Side-chain replacements in an antibody Fv directed at an Exiguobacterium DUF1871 protein

A lone tyrosine was the only aromatic residue in a largely helical site, rich in leucines and acidic groups, on the DUF1871 domain-containing protein from Exiguobacterium. An antibody Fv was modelled against this site. All structures and binding effects described here were computed, and none was measured.

Target sequence: MSSEELLKKYDPFHLGEGNYPTEMSAILRLLTVHDQISPLAEAIGIVFEESFDERPDQQELILLATNLLLCEDSCEL

Starting Fv: VH: EVQLVQSGAEVKKPGESLKISCKGSGYNFNKYIIGWVRQMPGKGLEWMGYIIPGFNYERYSEKFKVQVTISADKSISTAYLQWSSLKASDTAMYYCARGERLEFIGWVIDVWGQGTLVTVSS VL: DIVMTQTPLSLSVTPGQPASISCRSSQSLLSSNGNNNLHWYLQKPGQSPQLLIYENSNRFSGVPDRFSGSGSGTDFTLKISRVEAEDVGVYYCMQSLLMLLTFGQGTKVEIK

Predicted complex (target, then binder):
Amino acid sequence: MSSEELLKKYDPFHLGEGNYPTEMSAILRLLTVHDQISPLAEAIGIVFEESFDERPDQQELILLATNLLLCEDSCEL
Amino acid sequence: EVQLVQSGAEVKKPGESLKISCKGSGYNFNKYIIGWVRQMPGKGLEWMGYIIPGFNYERYSEKFKVQVTISADKSISTAYLQWSSLKASDTAMYYCARGERLEFIGWVIDVWGQGTLVTVSS
Amino acid sequence: DIVMTQTPLSLSVTPGQPASISCRSSQSLLSSNGNNNLHWYLQKPGQSPQLLIYENSNRFSGVPDRFSGSGSGTDFTLKISRVEAEDVGVYYCMQSLLMLLTFGQGTKVEIK
């Protein structure tokens, strides 16, 4: 599953799949500059806080950041 | 044929150090979670913590965070569990385990090592 | 920590009869997309644990269809429709909603 596909399915506030286009774009940009799980999870939390005045669960953010960084799109590690 | 092969059984005395190993093969070691599970004699399974070797990211359950060190060497696809000073209460079977990603953000242990029996006796 | 409570802790079953194992979590195991992060493992005597059921209801590769999982949220059940001799061992439920995983206490299944 690609990063984009994963993010399209992420629905932390139950708005329905695919209802986070602004946040998805911001997170995809974060992936170009973040390569560590904890800093990425924090940055994603800020994206949602800026949009909704609420952050997703911290443990869920860690899992999301982990899975985004582990996506095997075109990244060589 | 994904495999996790652990180092052999250990017999140690209290106060000694120990480092046991878990070598992964048949998959991209850096892209998966490796965890450690303790099973004391006649007892159930206890999650100790994990490492994601590709990011050198480790987390410990609260019970174990001071007692052990989890590490990995990516160049040889090997994870480690280490004690600086063993106690008799560390006598247990220790399993390494691979975490596989599920379709969304979930994951599950899908492959287990054969176990390493550690016996600590005075 | 999410506490996982199994009942019964021991079960003695006549061959060919059904068995049922309950697992209760201290909080809901539903992820944000509605998947249950509850899994079942079997540890046969002298062996490493093996995955049986993932996400409550999906049988892992090679697991016979006599094994099934049901429930949701906080209450889950593993059923064995007809227990065979090879099914003896200790069954564990496990949550993976949090990265610091927890197991139930285990249910020992024996043939009567």

Antibody residues are marked HC (heavy chain) or LC (light chain) and numbered sequentially along each chain; unmarked residues belong to the target. At the start, CDR-H2 lay against I37, T66, L69 and L70, CDR-H3 reached from L6, K9 and Y10 across to N67 and L70, and the light chain met Q59, E60 and L63. Each variant was made from, and compared with, the best design up to that point, called the parent.

1. The replacement HC I105L altered a CDR-H3 isoleucine that rested on L6, E60, L63 and L64 and hydrogen-bonded through its backbone to N67. This change within the binding region was predicted to favor binding, and the variant became the parent. The leucine kept all three leucine contacts, gave up E60 and the hydrogen bond, and packed against Y10 and N67. Moving the branch point one carbon outward probably suited this hydrophobic patch.

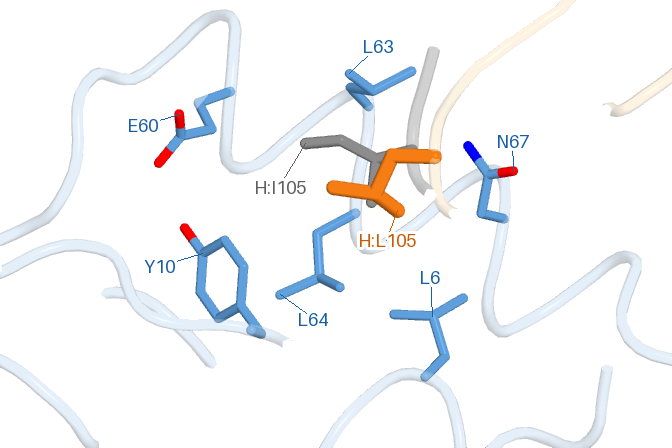
HC I105L beside L6, Y10, E60, L63, L64 and N67, with the old side chain gray, the new one orange and target residues blue. Dashes in these pictures mark polar contacts in a single prediction; the text goes by what most predictions agree on, which may be fewer bonds.

2. Binding was evaluated for LC L100S, at a CDR-L3 leucine that only grazed Q59. In the prediction it neither helped nor hurt appreciably, and the parent was kept. Serine grazed Q59 just as lightly, suggesting that a large nonpolar side chain contributed little here.

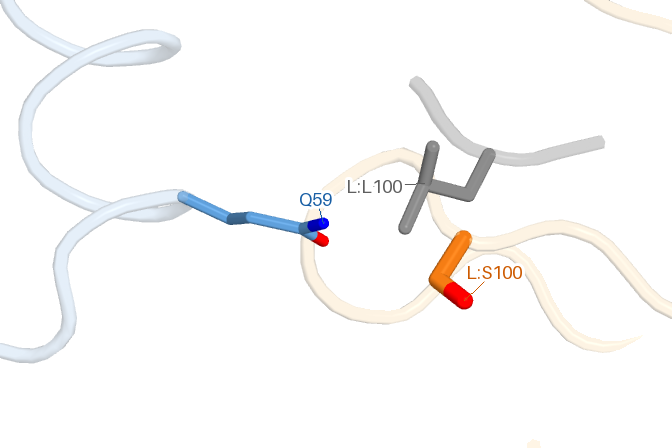
LC L100S beside target Q59.

3. HC F55M and HC Y57R replaced two CDR-H2 aromatics, the first lying on I37, L69 and L70 and the second on I37 and I62. Relative to the parent, the pair weakened the predicted association and was dropped. Methionine kept all three partners, but arginine lost I62, and HC L105 lost L6 and N67. Flexible chains may have covered this surface less well than rings, although neither replacement was tested alone.

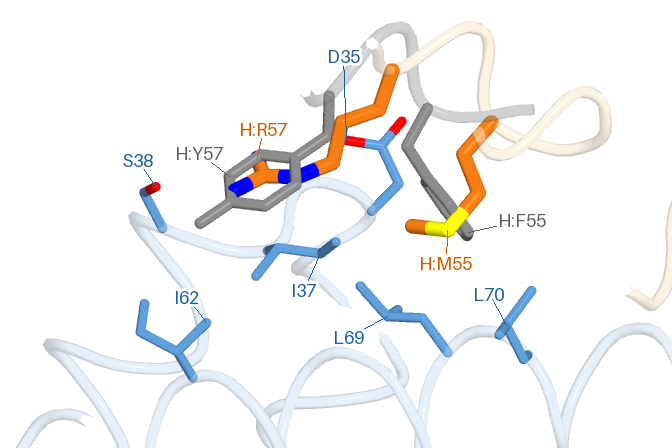
HC F55M and HC Y57R near target I37, I62, L69 and L70.

4. HC F55V shortened the same phenylalanine over I37, L69 and L70. The replacement was predicted to disfavor binding and was not retained. Valine reached I37 and L69 but not L70, which HC I52 now contacted. The smaller side chain probably surrendered nonpolar coverage without offering a polar interaction in return.

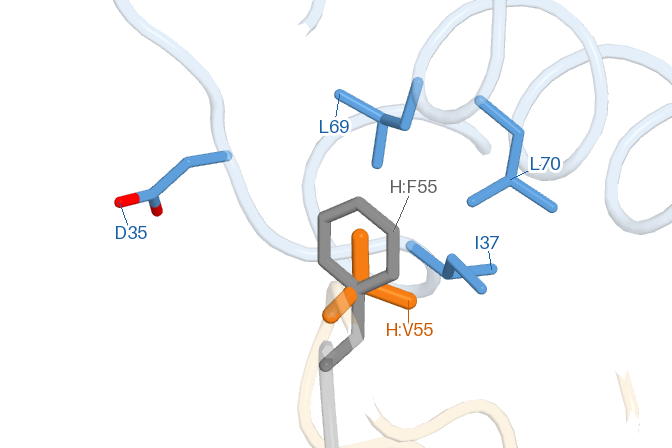
HC F55V near target D35, I37, L69 and L70.

5. Binding was evaluated for HC E103F with HC F104W in CDR-H3, where the glutamate had touched M1 and the phenylalanine L6, K9 and Y10. Together they hurt predicted binding, so the parent stood. The new residues kept the same partners, leaving the result unexplained by contacts. Added bulk, or the loss of a negative charge near K9, may have been responsible.

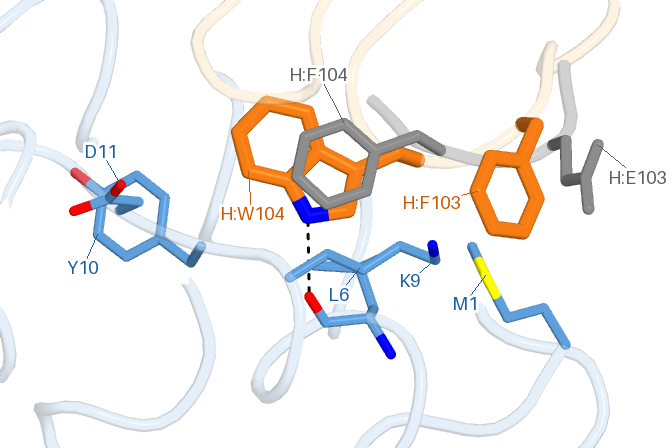
HC E103F and HC F104W near target M1, L6, K9 and Y10.

6. HC W107R and LC S32N changed residues in CDR-H3 and CDR-L1 that had no consistent target contact in this parent. The pair greatly weakened the modelled association and was discarded. The variant could not be placed reliably on the target, so there were no contacts from which to assign a cause.

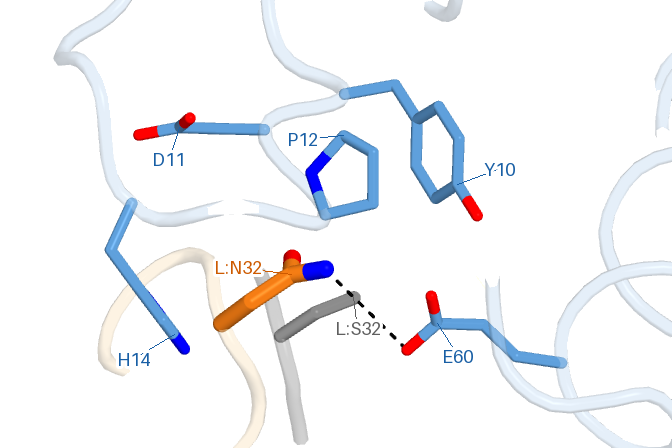
LC S32N near target Y10, D11, P12, H14 and E60.

7. HC L105I restored isoleucine where leucine met L6, Y10, L63, L64 and N67, while LC L100P replaced the leucine that brushed Q59. These changes were predicted to disfavor binding strongly, and neither was kept. No dependable bound arrangement emerged. The reversion presumably gave back the earlier gain, and proline may also have distorted CDR-L3.

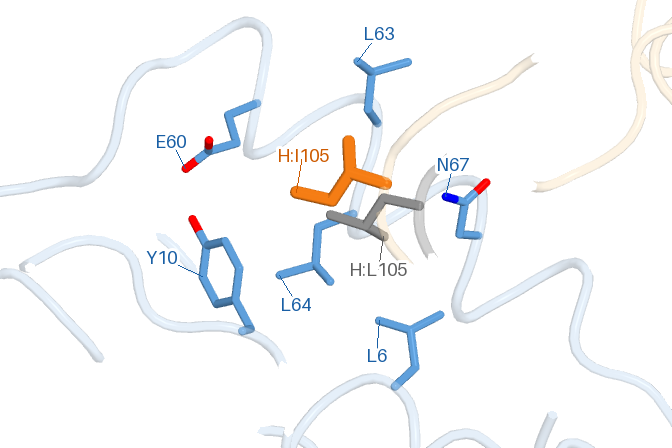
HC L105I among target L6, Y10, L63, L64 and N67.

8. Binding was evaluated for HC F104D, which removed the ring from L6, K9 and Y10, together with LC S32E, at a serine without a stable contact. The combination hurt computed binding severely and was dropped. The aspartate held no steady contact, while the glutamate lay against Y10 and D11, close to E60. Both lost packing and repulsion between carboxylates were plausible causes.

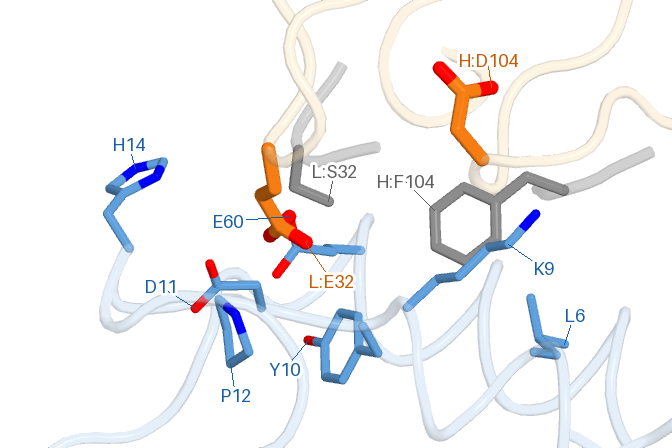
HC F104D and LC S32E near target L6, K9, Y10, D11 and E60.

9. HC F55K put a charge where phenylalanine covered I37, L69 and L70, and HC L105F enlarged the leucine among L6, Y10, L63, L64 and N67. Relative to the parent, which was retained, they greatly weakened the predicted association. The complex could not be modelled with confidence. The new ring may have overfilled its space, or lysine may have suited the nonpolar patch poorly.

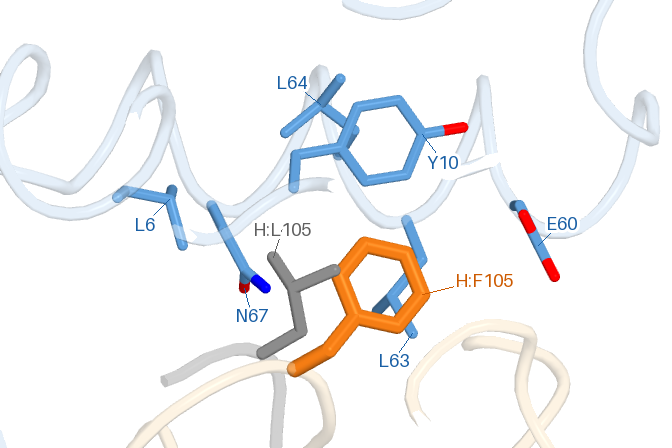
HC L105F among target L6, Y10, L63, L64 and N67.

10. LC L100P was made alone, at the leucine on the fringe of Q59. It was predicted to disfavor binding strongly and was set aside. Proline made no lasting contact, and its neighbors suffered: LC L98 lost E60 and LC M99 lost L63. Because serine had been tolerated here, the likely cause was proline's restricted backbone and missing amide hydrogen, which could reshape the loop.

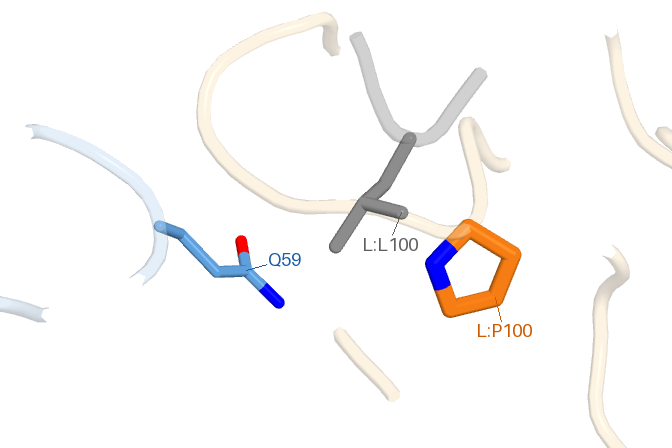
LC L100P beside target Q59.

11. Binding was evaluated for HC R101T with HC F104K, replacing the arginine on L70 and the phenylalanine on L6, K9 and Y10. They hurt predicted binding badly, and the parent remained. The Fv shifted on the target, with the threonine touching N67 and the lysine making only a backbone hydrogen bond to it. As in variant 8, losing the ring beside Y10 was a likely contributor, though its effect was not isolated.

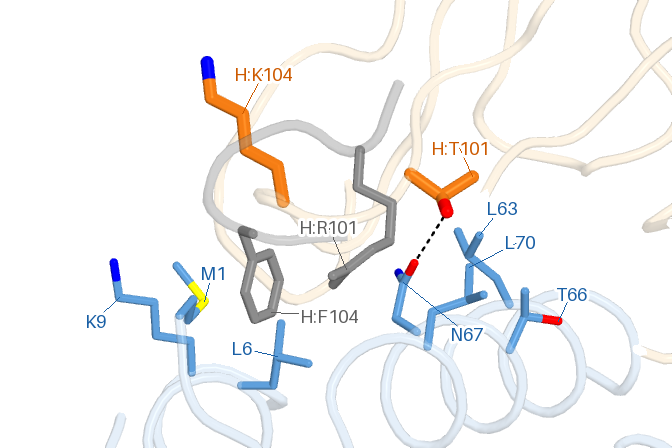
HC R101T and HC F104K near target L6, K9, N67 and L70.

12. HC I52V trimmed a CDR-H2 isoleucine in marginal contact with I37, T66 and L70, and HC G54K added a side chain where glycine had no regular partner. Relative to the parent, the pair strengthened the predicted association, and both were carried forward. Valine settled against I37 and L70, and lysine also lay on L70. Closer packing may have helped, as may a positive charge near the target's acidic C-terminal stretch.

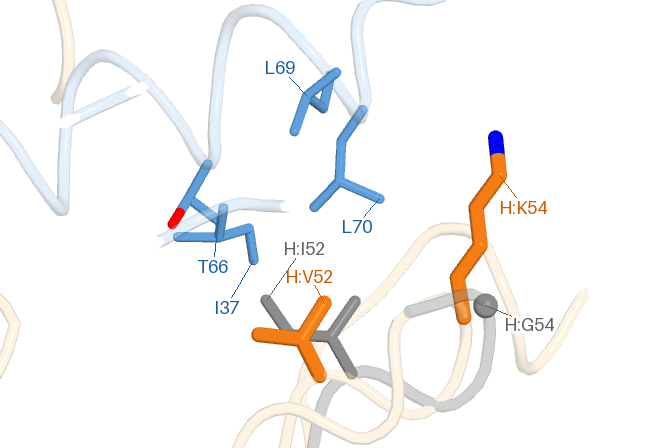
HC I52V and HC G54K near target I37, T66, L69 and L70.

13. HC W107F replaced a tryptophan that, in the new parent, hydrogen-bonded to N67 and rested on N67 and L70. Its predicted influence on binding was about neutral, so tryptophan stayed. Phenylalanine lost the hydrogen bond but touched L63, T66, N67 and L70, and the broader packing perhaps made up the difference.

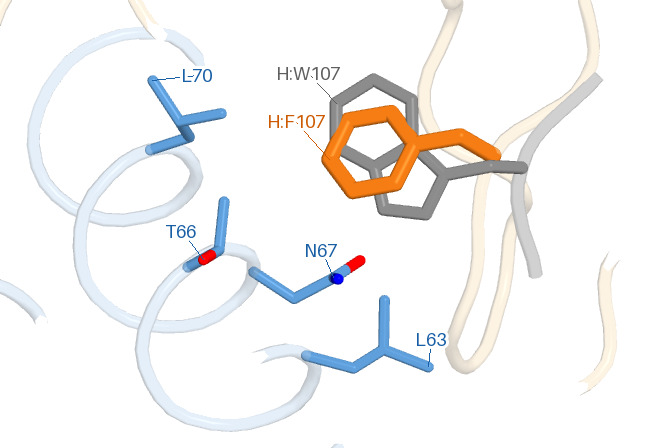
HC W107F near target L63, T66, N67 and L70.

14. Binding was evaluated for HC W107R, at the same tryptophan on N67 and L70, with LC M99E, at a CDR-L3 methionine on L63. The pair neither clearly helped nor hurt computed binding and was not adopted. Arginine kept a hydrogen bond to N67, while glutamate touched Q59, I62 and L63 and bonded to Q59 through its backbone. These gains may have offset lost packing on L70. Arginine could thus be accommodated, which cast some suspicion on LC S32N in variant 6, although the parents differed.

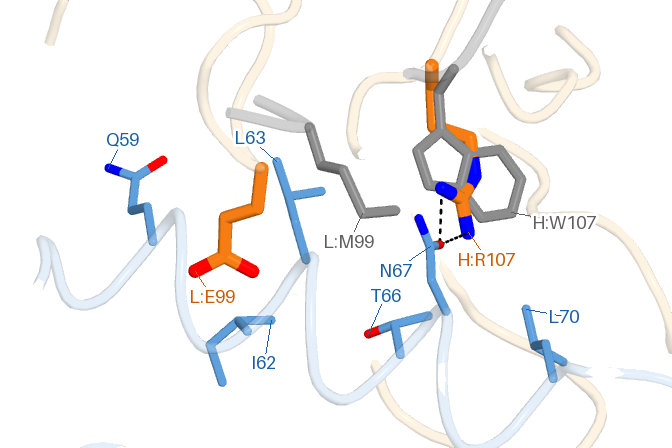
HC W107R and LC M99E near target Q59, I62, L63, N67 and L70.

15. HC F55S removed the ring from I37, L69 and L70, and LC N33D changed a CDR-L1 asparagine with no persistent contact. Relative to the parent, which was kept, they left the predicted association essentially unaltered. Serine touched I37 and hydrogen-bonded to the D35 backbone, HC K54 bonded to the L69 backbone, and the new aspartate found no partner. Polar bonds may have compensated for the ring in a way that was unavailable in variant 4.

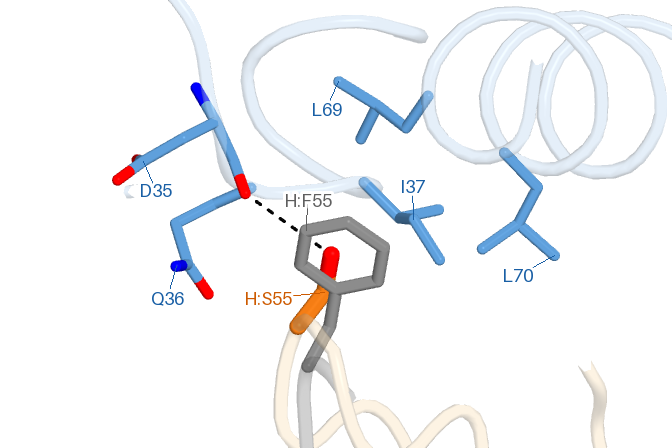
HC F55S near target D35, Q36, I37, L69 and L70.

16. HC Y57D replaced the tyrosine on I37 and I62, and LC M99L the methionine on L63. These changes within the binding region were predicted to favor binding, and the variant became the parent. Aspartate retained I37, and leucine covered both L63 and T66. Nearby, HC R59 gained a hydrogen bond to S38 and HC F55 reached D35. The smaller aspartate may have made room for the arginine while leucine improved packing, but their shares could not be separated.

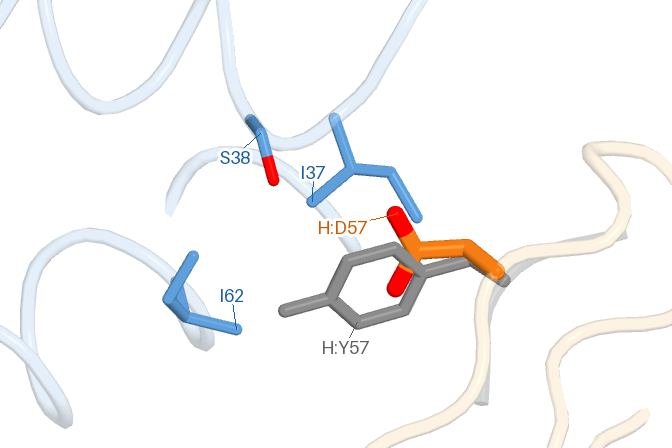
HC Y57D near target I37, S38 and I62.

17. Binding was evaluated for LC L100P in this parent, where the leucine now packed against Q59. It hurt predicted binding severely and was rejected. Proline lost Q59, and HC L105 no longer packed on L6, L63 or N67, instead touching E60 and bonding to N67 through its backbone. A disturbance in CDR-L3 apparently spread to CDR-H3.

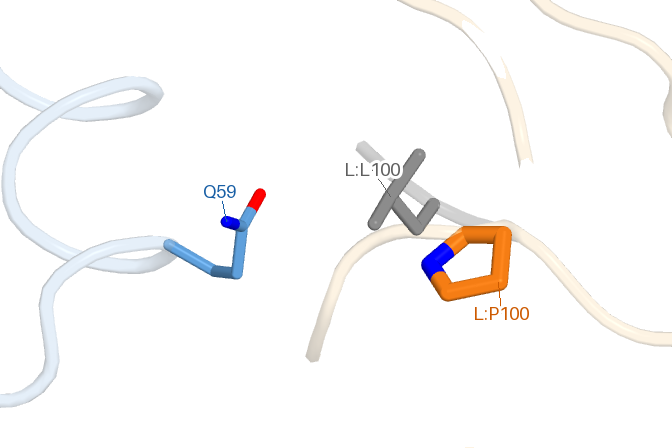
LC L100P beside target Q59.

The best design overall was variant 16, which carried HC I52V, HC G54K, HC Y57D, HC I105L and LC M99L. It was predicted to bind far better than the starting Fv, and its interface was modelled with confidence.

Final Fv: VH: EVQLVQSGAEVKKPGESLKISCKGSGYNFNKYIIGWVRQMPGKGLEWMGYIVPKFNDERYSEKFKVQVTISADKSISTAYLQWSSLKASDTAMYYCARGERLEFLGWVIDVWGQGTLVTVSS VL: DIVMTQTPLSLSVTPGQPASISCRSSQSLLSSNGNNNLHWYLQKPGQSPQLLIYENSNRFSGVPDRFSGSGSGTDFTLKISRVEAEDVGVYYCMQSLLLLLTFGQGTKVEIK

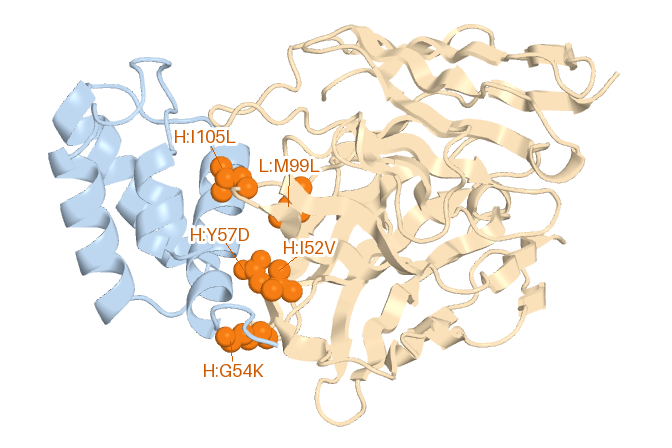
The final complex, with the target pale blue, the Fv pale orange and side chains that differ from the start as orange spheres.

The predictions favored a hydrophobic center in CDR-H3. Leucine was preferred to isoleucine at HC 105, among L6, Y10, L63 and L64, and every variant that replaced HC F104 beside K9 and Y10 fared worse, though each carried a second change. A second nonpolar patch, I37, L69 and L70, was covered by HC V52 and HC F55, while LC L99 lay on L63 and T66. Complementary polar groups lined the rim of the final model: HC K54 formed salt bridges with E72 and D73, HC E103 paired with K9, and HC R59 bonded to S38 alongside the small HC D57. HC 107, facing N67 and L70, accepted either tryptophan or phenylalanine.

The predictions argued most clearly against proline at LC 100, and also against shrinking HC F55 without a compensating hydrogen bond. Less certainly, because the evidence came from paired replacements, they disfavored charge at HC 104, extra bulk at HC 103 to 105, and enlarging LC S32 beside the acidic D11 and E60.